Substitutions in a minibinder against a PfkB domain protein

The starting design is a 77-residue minibinder that lays a short strand and two helices against its target, a carbohydrate kinase PfkB domain-containing protein from Candidatus Nitrosotalea sp. TS.

Target: MALAAISDAEHTKKLVLELAKKIPVTIDLHTASGSYWSNGSEVEFAKSFQVEPVIATGAGDVWDAANIMGYLANLSTQERLIFANGASALYIKNTQGSPPTLRQVLSFVAKN

Starting binder: MEITISVLGPRNPSVLRLMLAFLEDLTEDDVDPAVLAFYERVIDRMAERYSSNPEVKKQLEKAKKKLESLREYADSQ

Backbone model:
């Protein structure tokens, strides 16, 4: 099981890298198991936080919003992927359907 | 599984609305200098990227004024 999960991540890194070479933009990919970034030369990966999901609808939009905010705030790629993963994880745990606050996300990622 | 191709300035209205909502939840509990710096960088760079959108500009100006008020509050503590 652990070897299969590692193999899946390595396969996905190669796909994201190859896609970023063919499309001359940076690529961010968010999956249930983690998130990836590539500019066609490099790949970064951040594993998802493990949470019990309550609602998944809109999780991609929350992830996207947090990722872009992290980019605009000048976080490193690794910091940005982790921040966005944390925002999405908090969202899917929450039955209220609202995005988390920045303070909630920072506190969550620091503890987990 | 969701795939996002990241280019600056996404067109998705839901994503933009969520970004603006993040900025609106700034309160006196968030006066940590690093948090305020994070928000300032986001607000300033969004203002550059959405300069042709009057409603977004208005919301960002409101957020910037709130940020300035929170810095004054933090300085008084």
């Amino acid at each position: 099981m652990a070897l299969a999960a590692i193999s899946d991540a390595e396969h996905t890194k190669k796909l994201v890298l190859e896609l970023a070479k063919k499309i001359p933009v940076t690529i961010d990919l968010h999956t249930a198991s983690g998130s990836y970034w590539s500019n066609g030369s490099e790949v970064e990966f951040a594993k998802s936080f493990q949470v019990e999901p309550v609602i998944a609808t809109g999780a991609g939009d929350v992830w996207d919003a947090a990722n872009i905010m992290g980019y605009l705030a000048n976080l490193s790629t690794q910091e940005r992927l982790i921040f966005a993963n944390g925002a999405s994880a908090l969202y899917i745990k929450n039955t209220q359907g609202s995005p988390p606050t920045l303070r909630q996300v920072l506190s969550f990622v620091a503890k987990n | 599984m969701e795939i996002t191709i990241s280019v600056l300035g996404p067109r998705n209205p839901s994503v933009l609305r969520l970004m603006l909502a993040f900025l609106e939840d700034l309160t006196e509990d968030d006066v940590d200098p690093a948090v305020l710096a994070f928000y300032e960088r986001v607000i300033d760079r969004m203002a550059e990227r959405y300069s042709s959108n009057p409603e977004v500009k208005k919301q960002l100006e409101k957020a910037k004024k709130k940020l300035e008020s929170l810095r004054e509050y933090a300085d008084s503590q």

The binder's strand pairs with the target's backbone at D28 and H30. Its first helix rests on target D61, A65, I68 and M69, and its second covers L72, A73 and L102. Every structure and outcome here comes from computation, not measurement. Each trial alters the best binder so far, called the parent sequence.

1. Q: Binder E2 pairs with the backbone of target H30, and R45 hydrogen-bonds to that of target Y71 and L72. Suppose we introduce E to L at position 2 and R to Y at position 45. What happens?

A: Binding would probably weaken greatly. L2 touches target D64 and Y45 touches L72, but those hydrogen bonds disappear, and either loss could be responsible.

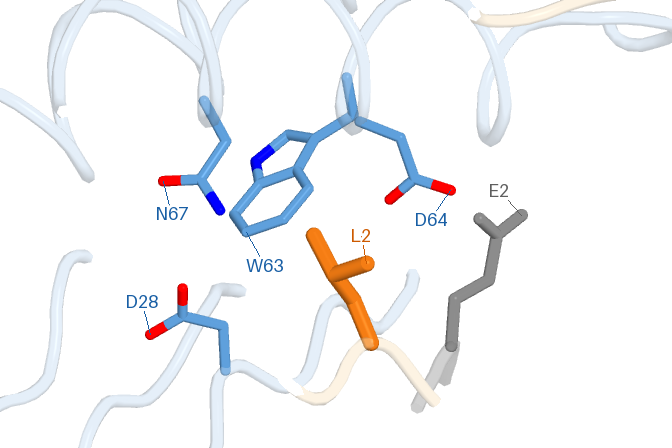
E to L at position 2 near target W63 and D64, with the old binder overlaid on the new pose (old side chain gray, new orange, target blue). In every panel, a dashed line is a polar contact in that particular model; the text follows the consensus of the predictions, so the two can differ.

2. Q: Binder F22 touches target M69, P100 and T101, while V42 touches M69, L72 and A73. If only improvements are worth keeping, do F to Y at position 22 and V to R at position 42 qualify?

A: They don't; predicted binding drops sharply. The variant cannot be placed reliably, so its contacts are unknown. Adding a hydroxyl and a charge plausibly suits this nonpolar surface poorly.

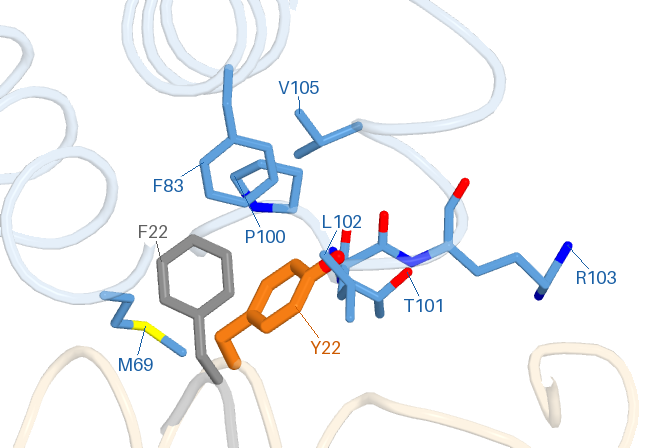
F to Y at position 22, overlaid on the parent's pose near target M69, P100 and L102.

3. Q: Binder T4 hydrogen-bonds to target D28 and D64, and I5 leans on target I27. Would T to S at position 4 and I to M at position 5 hurt?

A: No, likely no real effect, and the parent sequence stays. S4 loses the D64 bond but preserves the backbone pairing, and M5 still meets I27, which may be enough.

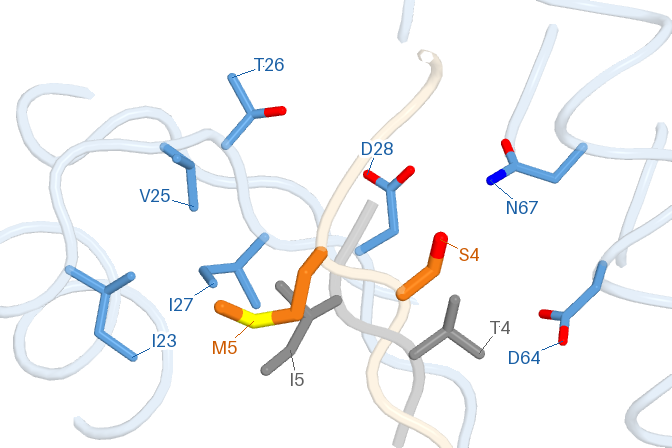
T to S at position 4 and I to M at position 5, beside target I27 and D28.

4. Q: Binder S6 grazes target T26, while F38 sits among target M69, A73, F83 and L102. How does predicted affinity respond to S to I at position 6 and F to M at position 38?

A: It rises, and this variant becomes the parent sequence. I6 nestles against target N67, I68, Y71 and R80, and M38 meets A73, F83 and L106. Isoleucine may bury surface that serine leaves open, though either substitution could supply the gain.

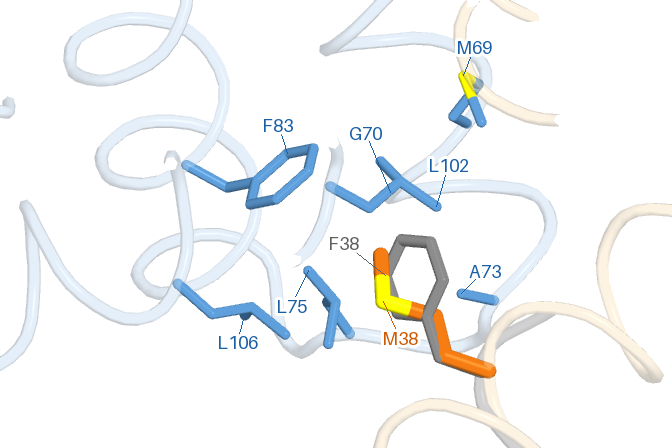
F to M at position 38, among target A73, F83 and L106.

5. Q: Binder I5 touches target V25, D25 touches target T101, and R45 hydrogen-bonds to target L72 and N74. What if we introduce I to R at position 5, D to N at position 25 and R to S at position 45?

A: Binding would probably weaken. N25 bonds to the backbone of target P99, but R5 makes little contact and S45 loses the hydrogen bonds, perhaps because serine is too short.

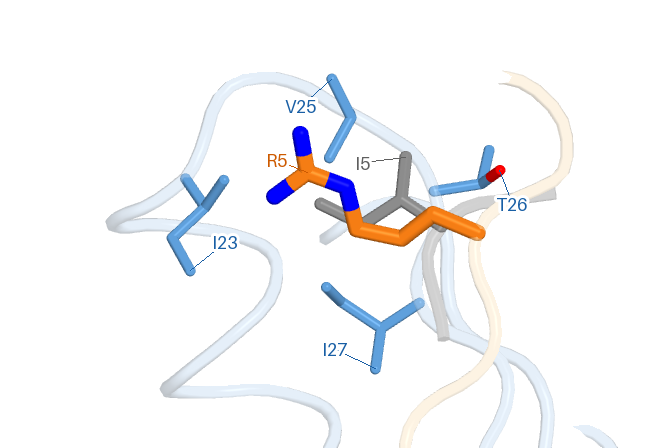
I to R at position 5, near target V25 and I27.

6. Q: Binder R41 hydrogen-bonds to the backbone of target A73, while D29 and M46 skim target R103 and L72. Do D to S at position 29, R to N at position 41 and M to F at position 46 earn a place?

A: They don't; predicted binding falls steeply. S29 bonds to R103 and F46 rests on L72, but N41 loses the A73 bond and binder T4 unpairs from target D28. Those losses may outweigh the gains.

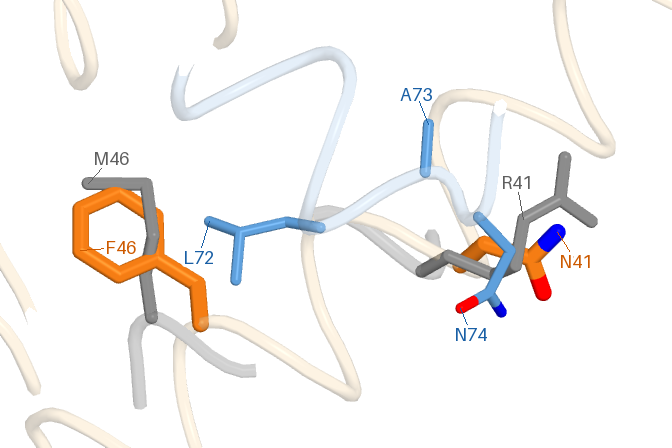
R to N at position 41 and M to F at position 46, beside target L72 and A73.

7. Q: Binder S14 hydrogen-bonds to target D61, and R41 to target A73. Would S to V at position 14 and R to E at position 41 do harm?

A: Yes, they are predicted to hurt badly. V14 touches D61 without bonding, and E41 switches to target N74. Neither new side chain can donate a hydrogen bond, a likely handicap beside these oxygen atoms.

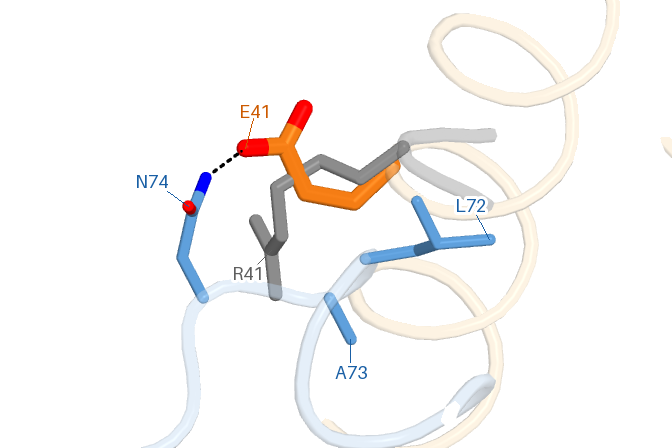
R to E at position 41, beside target A73 and N74.

8. Q: Binder M1 lies on target L29 and T31, and R41 holds target A73. What do M to R at position 1 and R to H at position 41 do to predicted affinity?

A: It falls a long way. R1 gains a salt bridge with target D8, but H41 scarcely reaches A73, and binder I6 loses much of its packing. Histidine is probably too short to replace arginine.

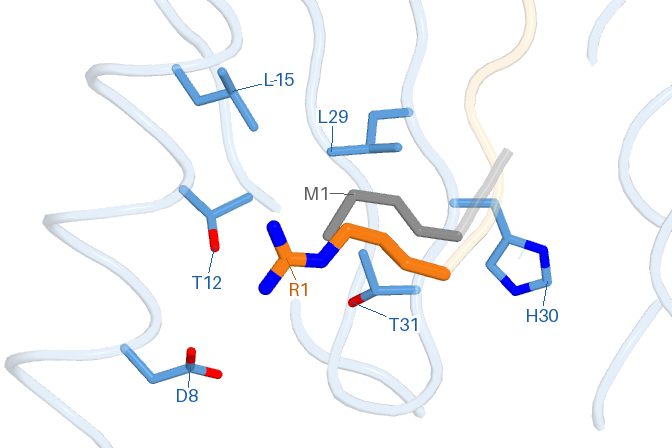
M to R at position 1, near target D8, L29 and T31.

9. Q: Binder R11 forms a salt bridge with target D64, V15 touches D61, D64 and A65, and M19 touches A65, I68 and M69. Suppose we make R to L at position 11, V to I at position 15 and M to L at position 19. What follows?

A: Binding would likely weaken. I15 keeps the same partners, but L11 trades the salt bridge for contact with target I68, and L19 loses A65. Lost charge pairing or looser packing could explain it.

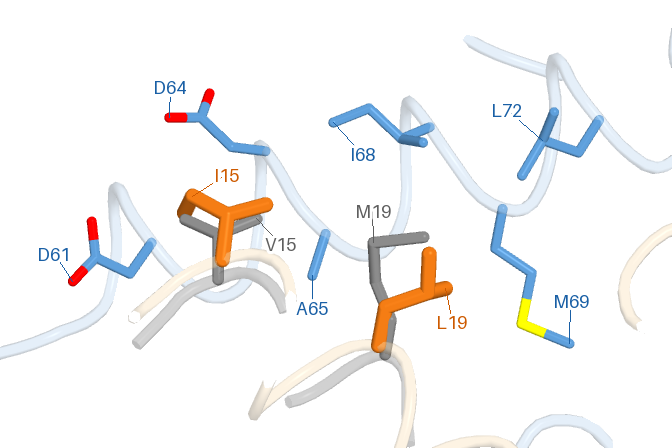
V to I at position 15 and M to L at position 19, over target D61, A65 and M69.

10. Q: Binder I5 touches target V25, and F22 fills a hollow around target A66, M69, A87 and L102. Do I to Q at position 5 and F to M at position 22 qualify as an improvement?

A: They don't; predicted binding is about level. Q5 has no lasting contact, while M22 meets target A66, M69 and P99 and pairs with the L102 backbone. Methionine seems a workable nonpolar replacement.

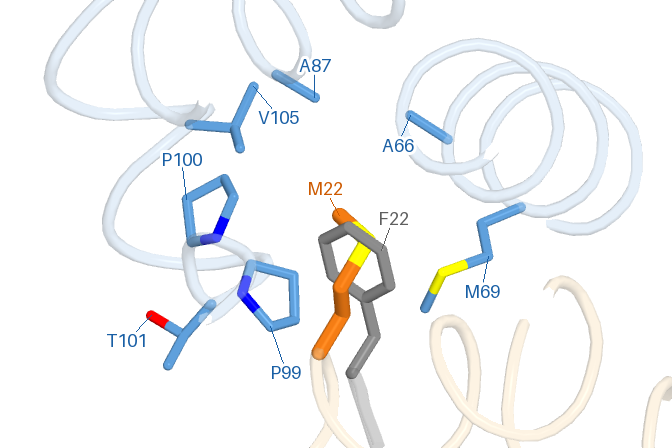
F to M at position 22, among target A66, M69 and P99.

11. Q: Binder I5 rests on target V25, and I6 on target N67, I68, Y71 and R80. Would I to L at position 5 and I to L at position 6 hurt?

A: Yes, weaker binding is predicted. L5 moves to target I27, and L6 keeps I68 and Y71 but exchanges N67 and R80 for D28. The chemistry hardly changes, so side-chain branching probably matters.

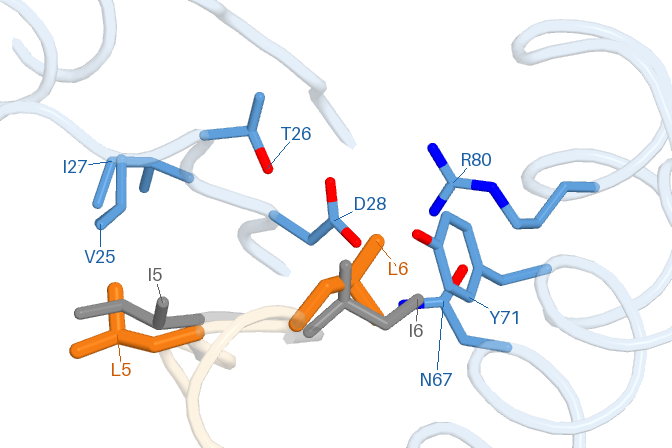
I to L at positions 5 and 6, near target I27, N67 and Y71.

12. Q: Binder M1 touches target L29 and T31, E2 pairs with H30 close to the target's acidic D64, and R45 bonds to target L72 and N74. How does predicted affinity change with M to S at position 1, E to H at position 2 and R to N at position 45?

A: It rises, and all three enter the parent sequence. S1 makes little contact, N45 keeps the L72 backbone bond, and H2 keeps the strand pairing while bonding to D64. Relief of charge repulsion is a plausible cause, though it is not tested alone.

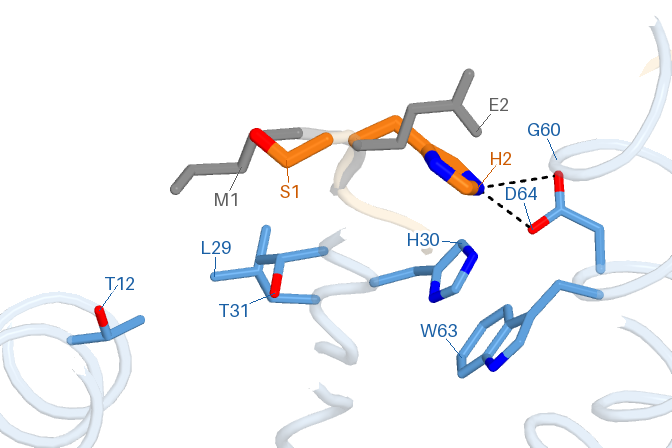
E to H at position 2 and M to S at position 1, near target H30, T31 and D64.

13. Q: Binder D25 brushes target T101, D29 has no regular partner, and R41 bonds to target A73. What would follow from D to S at position 25, D to K at position 29 and R to L at position 41?

A: Binding would probably weaken greatly. S25 meets T101 and K29 grazes target R103, but L41 touches A73 without bonding, and binder F22 loses some of its hold. Either loss may contribute.

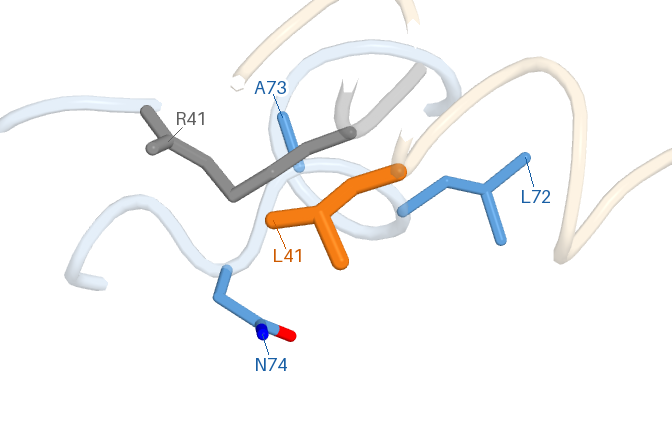
R to L at position 41, beside target L72, A73 and N74.

14. Q: With binder D25 again by target T101 and R41 on target A73, do just D to S at position 25 and R to L at position 41 make the cut?

A: They don't; predicted binding is far lower. S25 and L41 sit as in trial 13, so the drop does not require K29. The missing A73 bond is again a suspect.

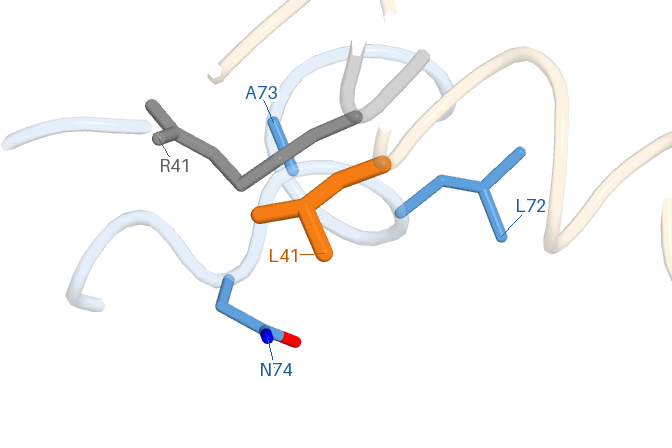
R to L at position 41, with target L72, A73 and N74.

15. Q: Binder T4 pairs with target D28, and R11 forms salt bridges with target D61 and D64. Would T to S at position 4 and R to K at position 11 hurt?

A: Yes, they are predicted to. S4 keeps the pairing and bonds to D64, but K11 finds no stable partner. Serine is tolerated in trial 3, which suggests that lysine's charge cannot replace arginine's broad, forked tip.

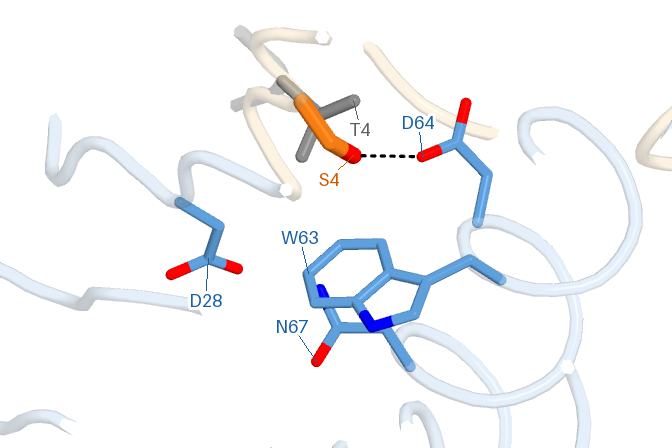
T to S at position 4, near target D28, W63 and D64.

16. Q: Binder T4 pairs with target D28, N12 skims target D61, and R41 bonds to target A73. Are T to S at position 4, N to R at position 12 and R to L at position 41 worth keeping?

A: They aren't; predicted binding drops sharply. S4 stays paired and R12 forms salt bridges with target D61 and D64, but these apparently cannot offset the A73 bond that L41 lacks.

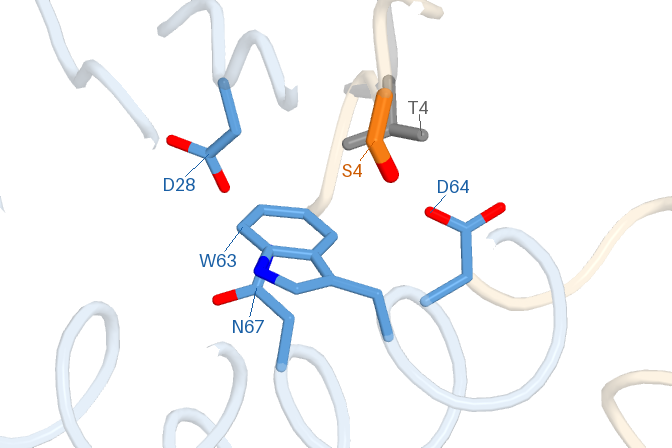
T to S at position 4, beside target D28 and D64.

The best design comes from trial 12. It carries S1, H2, I6, M38 and N45, has a confidently modelled interface, and is predicted to bind better than the start.

Final binder: SHITIIVLGPRNPSVLRLMLAFLEDLTEDDVDPAVLAMYERVIDNMAERYSSNPEVKKQLEKAKKKLESLREYADSQ

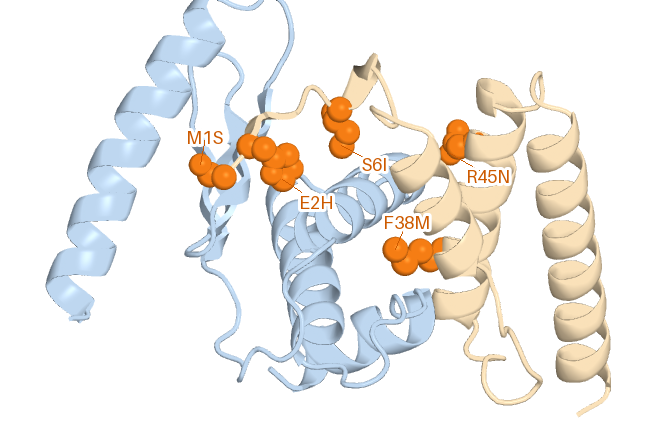
The final complex, with target pale blue, binder pale orange and substituted side chains as orange spheres.

So what does this target want? The predictions favor a nonpolar core, with binder V15, L18, M19, F22, M38 and V42 covering the surface around target A65, M69, A73 and L102. Position 22 appears to accept phenylalanine or methionine, and isoleucine is favored at position 6, against target I68 and Y71. Position 5 seems more forgiving.

Around that core, they favor backbone pairing through binder positions 2 and 4, and hydrogen-bond donors (H2, R11 and S14) facing target D61 and D64. Binder R41 and a residue such as N45 should reach the backbone of target A73 and L72. Every variant lacking R41 is predicted to bind far worse, although each has other substitutions too.

The predictions argue against replacing R41 or R11, placing an acid beside target D64, or putting polar groups into the core. Because the substitutions come in groups, each of these preferences remains an inference.